# Fitting a nanobody to a ribbon-helix-helix protein

How can one binder suit a largely helical surface where aromatic rings lie among amides and charged groups? Covering the rings is favorable, but burying polar groups without partners is costly. The target posing this problem is a ribbon-helix-helix domain-containing protein from Thermofilum sp.

Target sequence: MTRKKRFGVSLDKETFELLDGVAKGLGVDRSRLIALATREYLAGQLHFTRPHECEGVLILSYSSSDKSEVDELLESSGPLIVSRSHLHTKAGCCVEMLYVRGPSDSIWNLHASANKVCKECRYVPVCL

Starting nanobody: QVQLQESGGGLVQPGGSLRLSCAASGDGFVILAMGWYRQSPGKQRELVATIAIDGDTYHVYSVKGRFTISRENAKNAWYLQMNSLKPEDTGVYYCHAKLLGFGQSWGQGTQVTVSS

Co-folded model of the target and the binder:
Amino acid sequence: MTRKKRFGVSLDKETFELLDGVAKGLGVDRSRLIALATREYLAGQLHFTRPHECEGVLILSYSSSDKSEVDELLESSGPLIVSRSHLHTKAGCCVEMLYVRGPSDSIWNLHASANKVCKECRYVPVCL
Amino acid sequence: QVQLQESGGGLVQPGGSLRLSCAASGDGFVILAMGWYRQSPGKQRELVATIAIDGDTYHVYSVKGRFTISRENAKNAWYLQMNSLKPEDTGVYYCHAKLLGFGQSWGQGTQVTVSS
């Protein structure tokens, strides 16, 4: 039987108020929410710690002023990209939806490069 | 920011051994996986070995049984022990770190030359 570990945390006021408000409103412990959020955040990145062949959906959102930089990035990653859809939201953001397939290290590199340019970058692996 | 520094490359005869070292310095980072890549003349950079934050290791087929990746948690350092070196192992070896937040960092490289 695994014992829980105790430790203290320091959070900015806005983050704490969101955590506390949700916990109170739903009747759950703050510790439970922290544990769930930590597991969720880490799982998506720990997937990449072991090299493997991977495929999945990569979603990018970015300002139209960054479109040419994003286009160059995606052009240089052409072998990874199986399909690509470009969308323009009502709010004026560009959204790229990519189905990618290849070495997990190459997908990590694409994701890492996109993080430097895009407002949001998210990867969902498919068929682990 | 994290900075990676390799050491331990050199010239060695076939069948010889070398030990590469990589040290990470800086603050505000978490390493999820540590690795070694190599680039032979005229070829693209390729994976050699990785070690995950939980200690699990991976070695590509061409080096399995000859190379061993390891780490020292307290020093933010990892190593590549290279035994039974062959001329085809010649190249520039780079240490690499996958960082929490989908980041990464590369060393500047160390030359390994295997020739008689």

All structures and binding outcomes here come from computational prediction, not measurement. Numbering is sequential along each chain rather than following an antibody scheme. Each round makes substitutions in the best design so far and is judged against it.

## Round 1

Q: Binder Ala52 and Tyr58, in CDR2, touch target Thr49 and Pro51 respectively. In CDR3, Phe102 lies against target Gln45, Phe48, Trp108 and His111. What do A52Y, Y58F and F102W do?

A: They are predicted to be deleterious, and no reliable pose emerges. The larger side chains at 52 and 102 may crowd the site, but neither is tested alone.

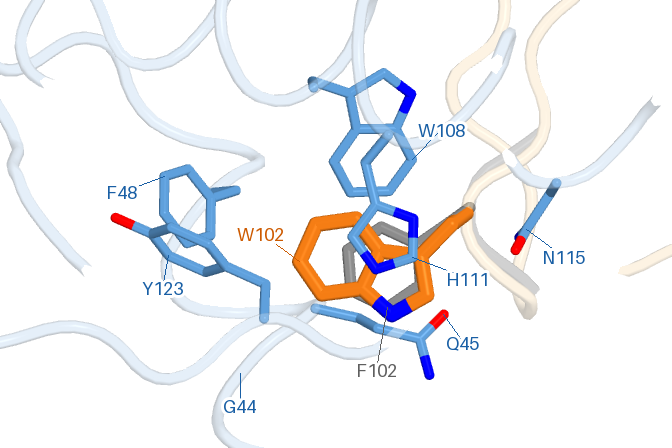
F102W near target Phe48, Trp108 and His111, with the old side chain gray, the new one orange and target residues blue. These views use one predicted model apiece and draw its polar contacts as dashes; the discussion ignores those that don't recur across predictions.

## Round 2

Q: Following binder Phe102, the Gly103 backbone hydrogen-bonds to target Trp108, and Gln104 to target Asn109. How do F102R, G103D and Q104V fare?

A: The variant badly underperforms in silico and cannot be placed confidently. Two new charges probably suit this aromatic patch poorly.

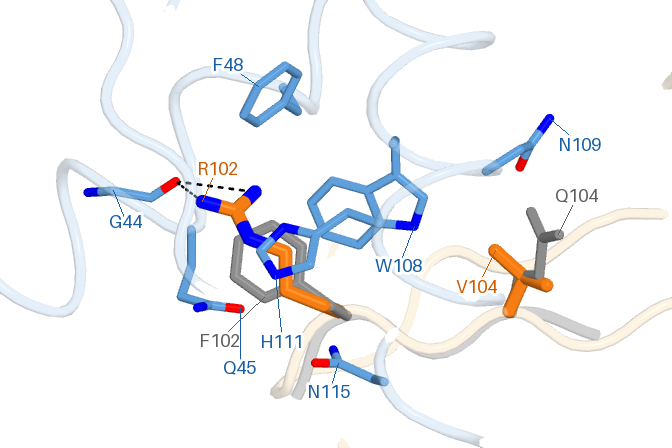
F102R and Q104V with target Phe48, Trp108 and Asn109.

## Round 3

Q: Binder Leu32 (CDR1) touches target Gln45, Asp54 (CDR2) forms a salt bridge with target Arg50, and Leu100 (CDR3) rests on target Tyr41. What follows from L32S, D54Q and L100R?

A: Affinity is expected to fall sharply, and the pose is uncertain. Giving up two hydrophobic side chains and a charge pair could all contribute.

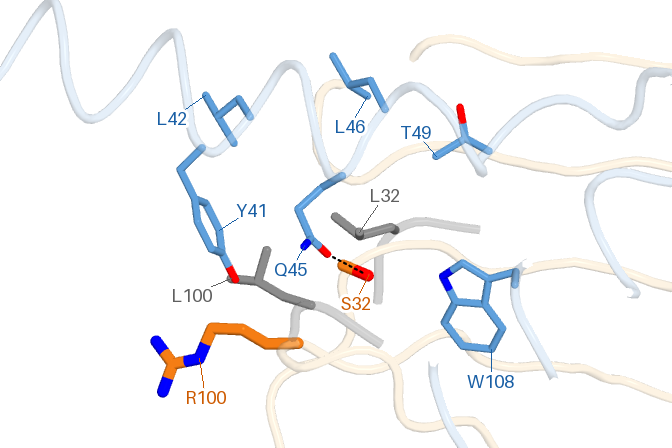
L32S and L100R with target Tyr41 and Gln45.

## Round 4

Q: Binder Tyr58 covers target Pro51, Phe102 occupies the aromatic patch, and Gly103 bonds to target Trp108. What about Y58W, F102Y and G103S?

A: The modelled interface improves, and all three are carried forward. Trp58 and Ser103 preserve the old contacts. Tyr102 keeps the ring packing and adds hydrogen bonds to target Asn115 and the Gly44 and Gln45 backbone, while framework Leu47 gains contact with target Asp105. Extra bonding without lost packing plausibly helps, though credit belongs to the set.

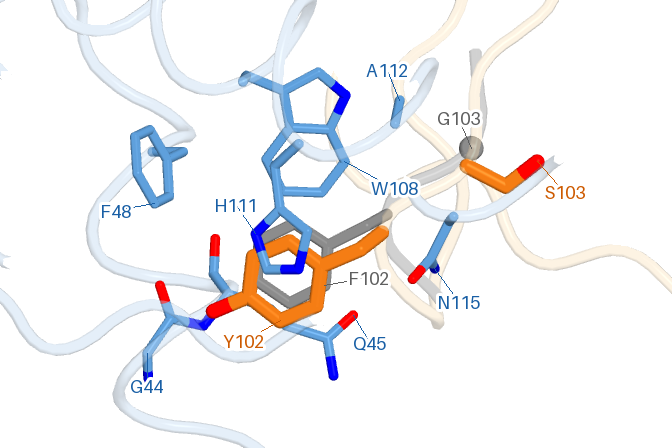
F102Y and G103S with target Gly44, Gln45, Trp108 and Asn115.

## Round 5

Q: Binder Lys98, in CDR3, forms a salt bridge with target Asp105 and leans on target Trp108. What does K98R do?

A: It is predicted to be strongly deleterious. Arg98 bonds to the target's Phe48 backbone but makes no salt bridge, and binder Tyr102 loses its Gly44 hydrogen bond and Phe48 packing. The broad guanidinium group seems to disturb the neighboring fit.

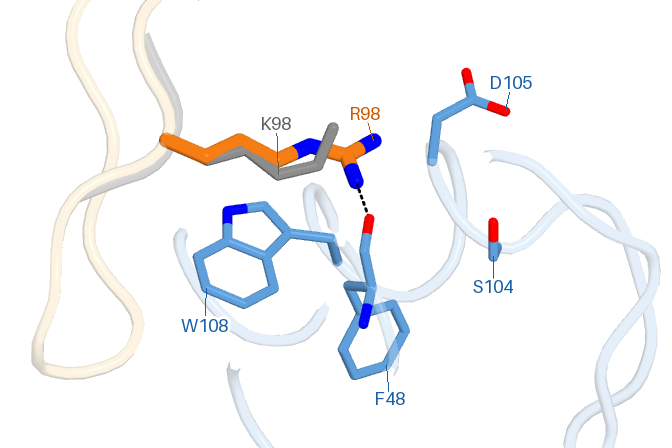
K98R with target Phe48, Asp105 and Trp108.

## Round 6

Q: Binder Leu32 touches target Gln45, Leu99 grazes target Gln45 and Trp108, and the Gly101 backbone bonds to target Gln45 and Asn115. How do L32I, L99E and G101S compare?

A: They underperform in silico. Ile32 additionally reaches target Thr49 and Trp108, and Ser101 bonds to target Tyr41, but binder Ser103 loses its Trp108 bond. Glu99 stays peripheral. A shifted loop may outweigh the added contacts.

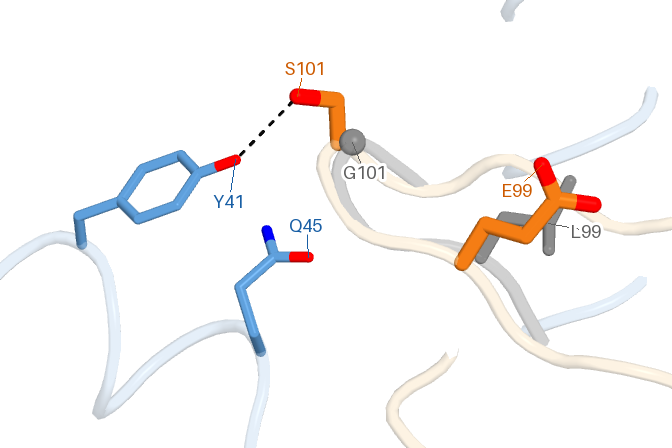
G101S and L99E with target Tyr41 and Gln45.

## Round 7

Q: Binder Asp56, in CDR2, forms a salt bridge with target Arg50. What is the effect of D56S?

A: It is predicted to be neutral and is not retained. Ser56 hardly reaches the arginine, so this bridge appears dispensable, perhaps because binder Asp54 supplies another.

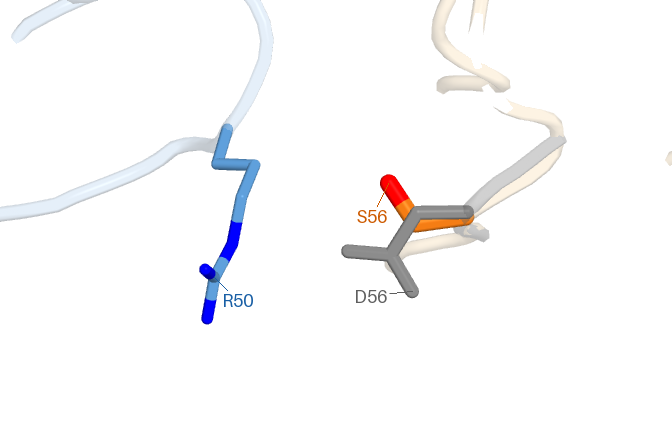
D56S with target Arg50.

## Round 8

Q: Binder Thr50 skims target Thr49, Pro51 and Asp105, Leu100 meets target Tyr41, and Tyr102 fills the aromatic patch. What happens with T50S, L100I and Y102H?

A: The modelled interface deteriorates. Ser50 remains marginal, and Ile100 contacts target Gln45 instead. His102 keeps the packing and bonds to target Gln45 and His111, but misses Gly44. Its shorter, more polar ring may fit less well.

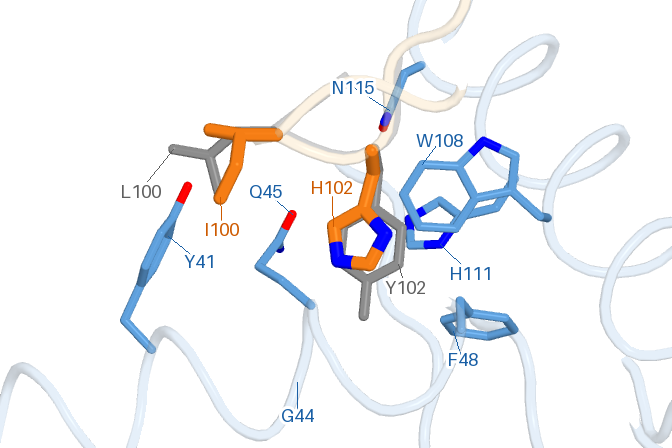
Y102H and L100I with target Tyr41, Gly44, Gln45 and His111.

## Round 9

Q: Binder Leu32 and Leu100 contact target Gln45 and Tyr41 respectively, while Leu99 sits at the edge. What do L32Y, L99V and L100R bring?

A: A large loss of affinity is expected, with no dependable pose. Arg100 has now appeared in two poor variants, making it suspect, though never in isolation.

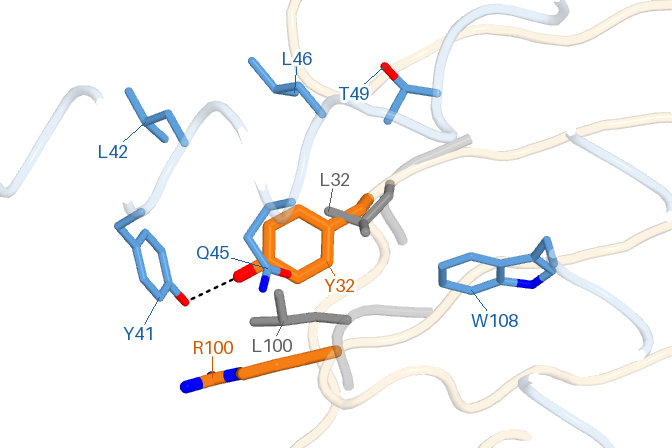
L32Y and L100R with target Tyr41 and Gln45.

## Round 10

Q: Binder Asp56 pairs with target Arg50, Trp58 covers target Pro51, and the Ser103 backbone bonds to target Trp108. How do D56A, W58H and S103Y perform?

A: The combination is predicted to be deleterious. Ala56 and His58 still touch their partners, but Tyr103 loses the backbone bond, and binder Leu47 and Gln104 lose packing on target Asp105 and Asn109. Since Asp56 appears dispensable, the other substitutions are likelier causes.

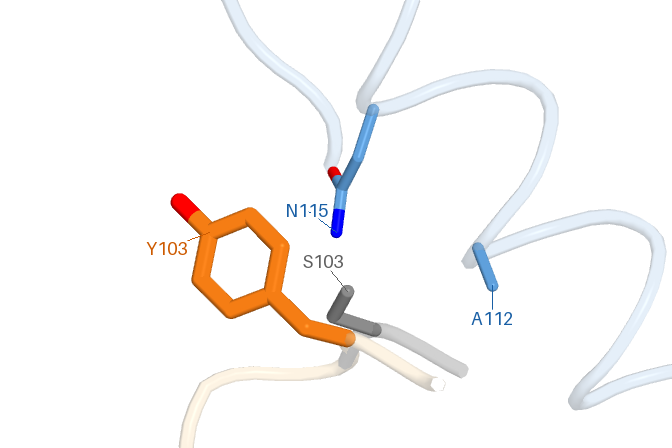
S103Y with target Ala112 and Asn115.

## Round 11

Q: Binder Lys98 contacts target Asp105 and Trp108, Leu100 meets target Tyr41, and Gln104 lies against target Asn109 and Ala112. What results from K98M, L100I and Q104A?

A: This variant outperforms in silico and becomes the best design so far. Met98 trades the salt bridge for packing against target Phe48, Thr49 and Trp108, and Ile100 stays on Tyr41. Ala104 makes little contact, while binder Tyr37 and His96 gain hydrogen bonds to target Asn109. Nonpolar packing at 98 and extra room at 104 could both help.

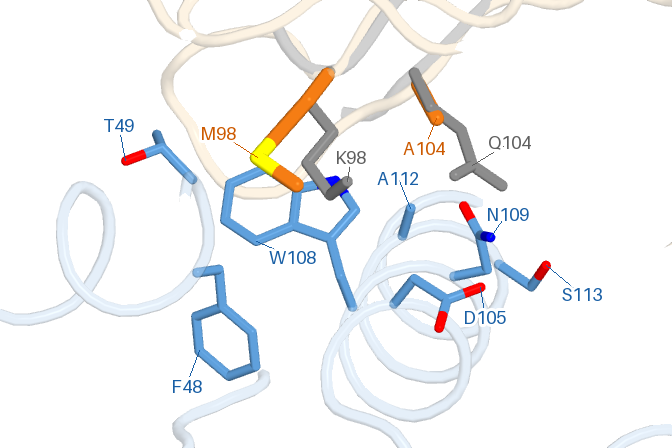
K98M and Q104A with target Phe48, Thr49, Trp108 and Asn109.

## Round 12

Q: Binder Ala33, in CDR1, touches target Thr49, while Gly101 and Ser103 bond through their backbones to target Gln45, Asn115 and Trp108. What about A33F, G101M and S103M?

A: The modelled interface deteriorates severely, leaving no credible pose. These closely apposed positions may lack room for large side chains.

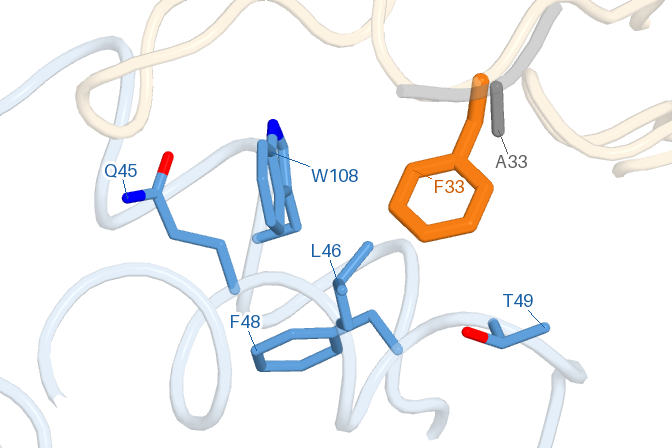
A33F with target Phe48, Thr49 and Trp108.

## Round 13

Q: Binder Tyr102 bonds to the target's Gly44 backbone and nestles among its Gln45, Phe48, Trp108 and His111. What does Y102H do alone?

A: It is expected to reduce affinity greatly, and the binder's placement becomes uncertain. In this background histidine cannot replace tyrosine, possibly because it offers less reach and less nonpolar surface.

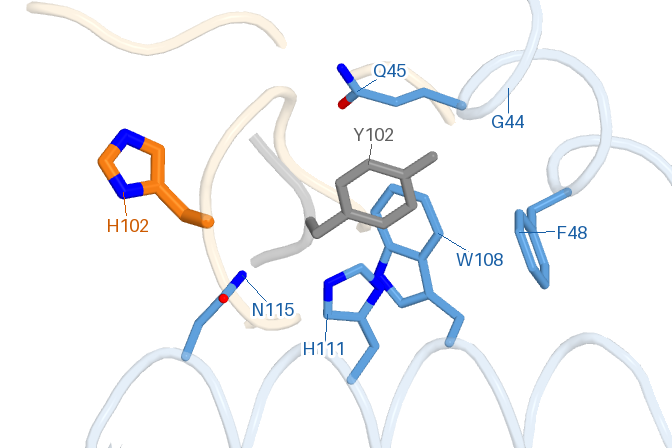
Y102H overlaid on the earlier design's pose, with target Gly44, Phe48, Trp108 and His111.

## Round 14

Q: Binder Thr50 and Trp58 both touch target Pro51, and Tyr102 sits in the aromatic patch. How do T50K, W58I and Y102L fare?

A: They underperform by a wide margin in silico, without a trustworthy pose. Removing two flat rings and adding a long, charged side chain may each spoil the fit.

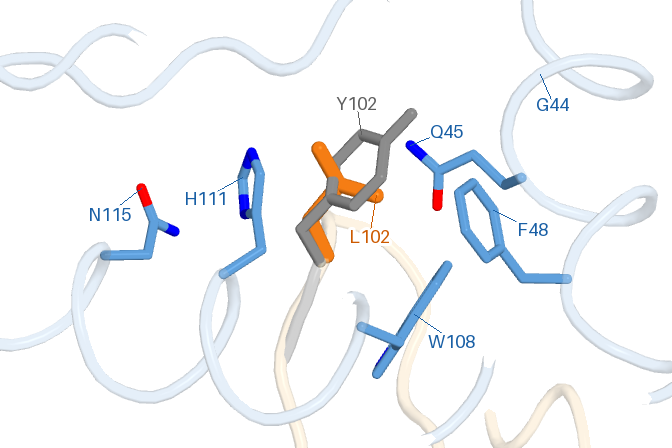
Y102L with target Phe48, Trp108 and His111.

## Round 15

Q: Binder Leu32 touches target Gln45, Ala33 touches target Thr49, and Met98 contacts target Phe48, Thr49 and Trp108. What follows from L32S, A33K and M98Y?

A: The set is predicted to be highly deleterious, and no pose is well supported. Lysine and tyrosine may compete for limited space near target Thr49.

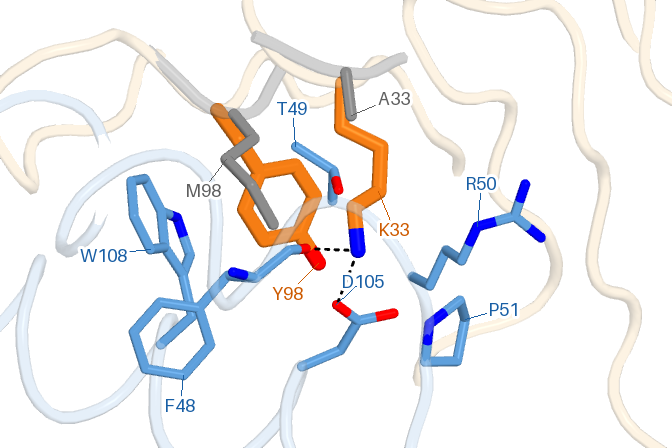
A33K and M98Y with target Phe48, Thr49 and Trp108.

## Round 16

Q: Binder Tyr102 rests against target Gln45, Phe48, Trp108 and His111. What is the effect of Y102S?

A: The modelled interface deteriorates. Ser102 retains only His111 packing and a backbone bond to target Asn115, so lost ring contacts probably explain the decline. The contacts do not explain why serine does less harm than histidine.

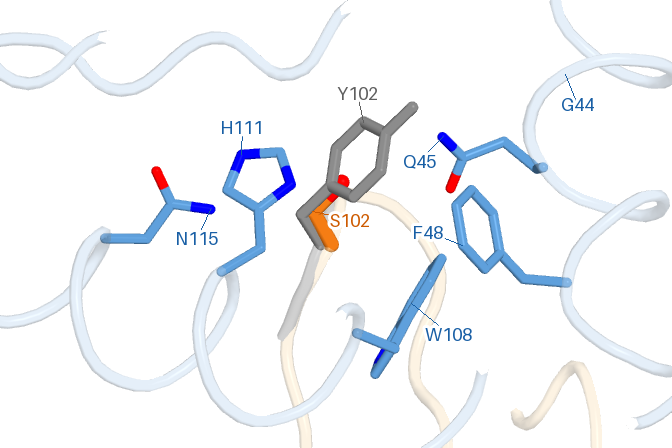
Y102S with target Phe48, Trp108, His111 and Asn115.

## Round 17

Q: Binder Asp56 lies against target Arg50 and forms a salt bridge with it. What does D56Q do?

A: It is predicted to be beneficial and is kept. Gln56 hydrogen-bonds to the arginine and packs along it, while binder Tyr37 gains packing on target Asp105. Given the neutral serine result, reach and fit seem more useful here than charge.

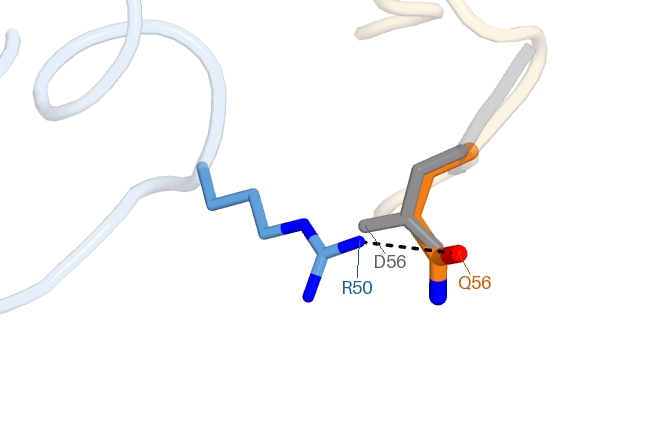
D56Q with target Arg50.

## What this target wants

The overall best design carries D56Q, Y58W, K98M, L100I, F102Y, G103S and Q104A. It far outperforms the starting nanobody in silico, with a confidently predicted interface.

Final sequence: QVQLQESGGGLVQPGGSLRLSCAASGDGFVILAMGWYRQSPGKQRELVATIAIDGQTWHVYSVKGRFTISRENAKNAWYLQMNSLKPEDTGVYYCHAMLIGYSASWGQGTQVTVSS

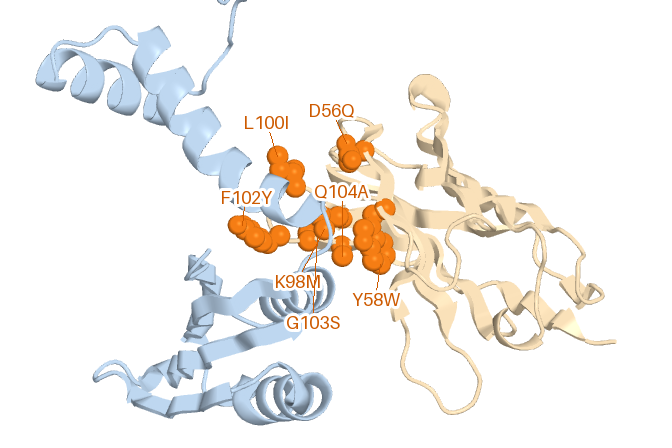
The whole final complex, with the target pale blue, the binder pale orange and side chains that differ from the start as orange spheres.

The predictions favor a CDR3 that covers the target's aromatic residues: tyrosine at 102 against Phe48, Trp108 and His111, flexible, nonpolar methionine at 98, and an aliphatic side chain at 100 against Tyr41. Small residues at binder positions 101 and 103 accompany backbone bonds to target Gln45, Asn115 and Trp108.

Around this core, they favor binder Asp54 and a neutral glutamine at 56 beside target Arg50, a broad ring at 58 over target Pro51, and binder Tyr37 and His96 bonding to target Asn109.

The clearest things to avoid in the binder are arginine at 98 and histidine or serine at 102, each tested alone. Arginine at 100 and bulk at 33, 101 or 103 also look unfavorable, though that evidence comes only from combined substitutions.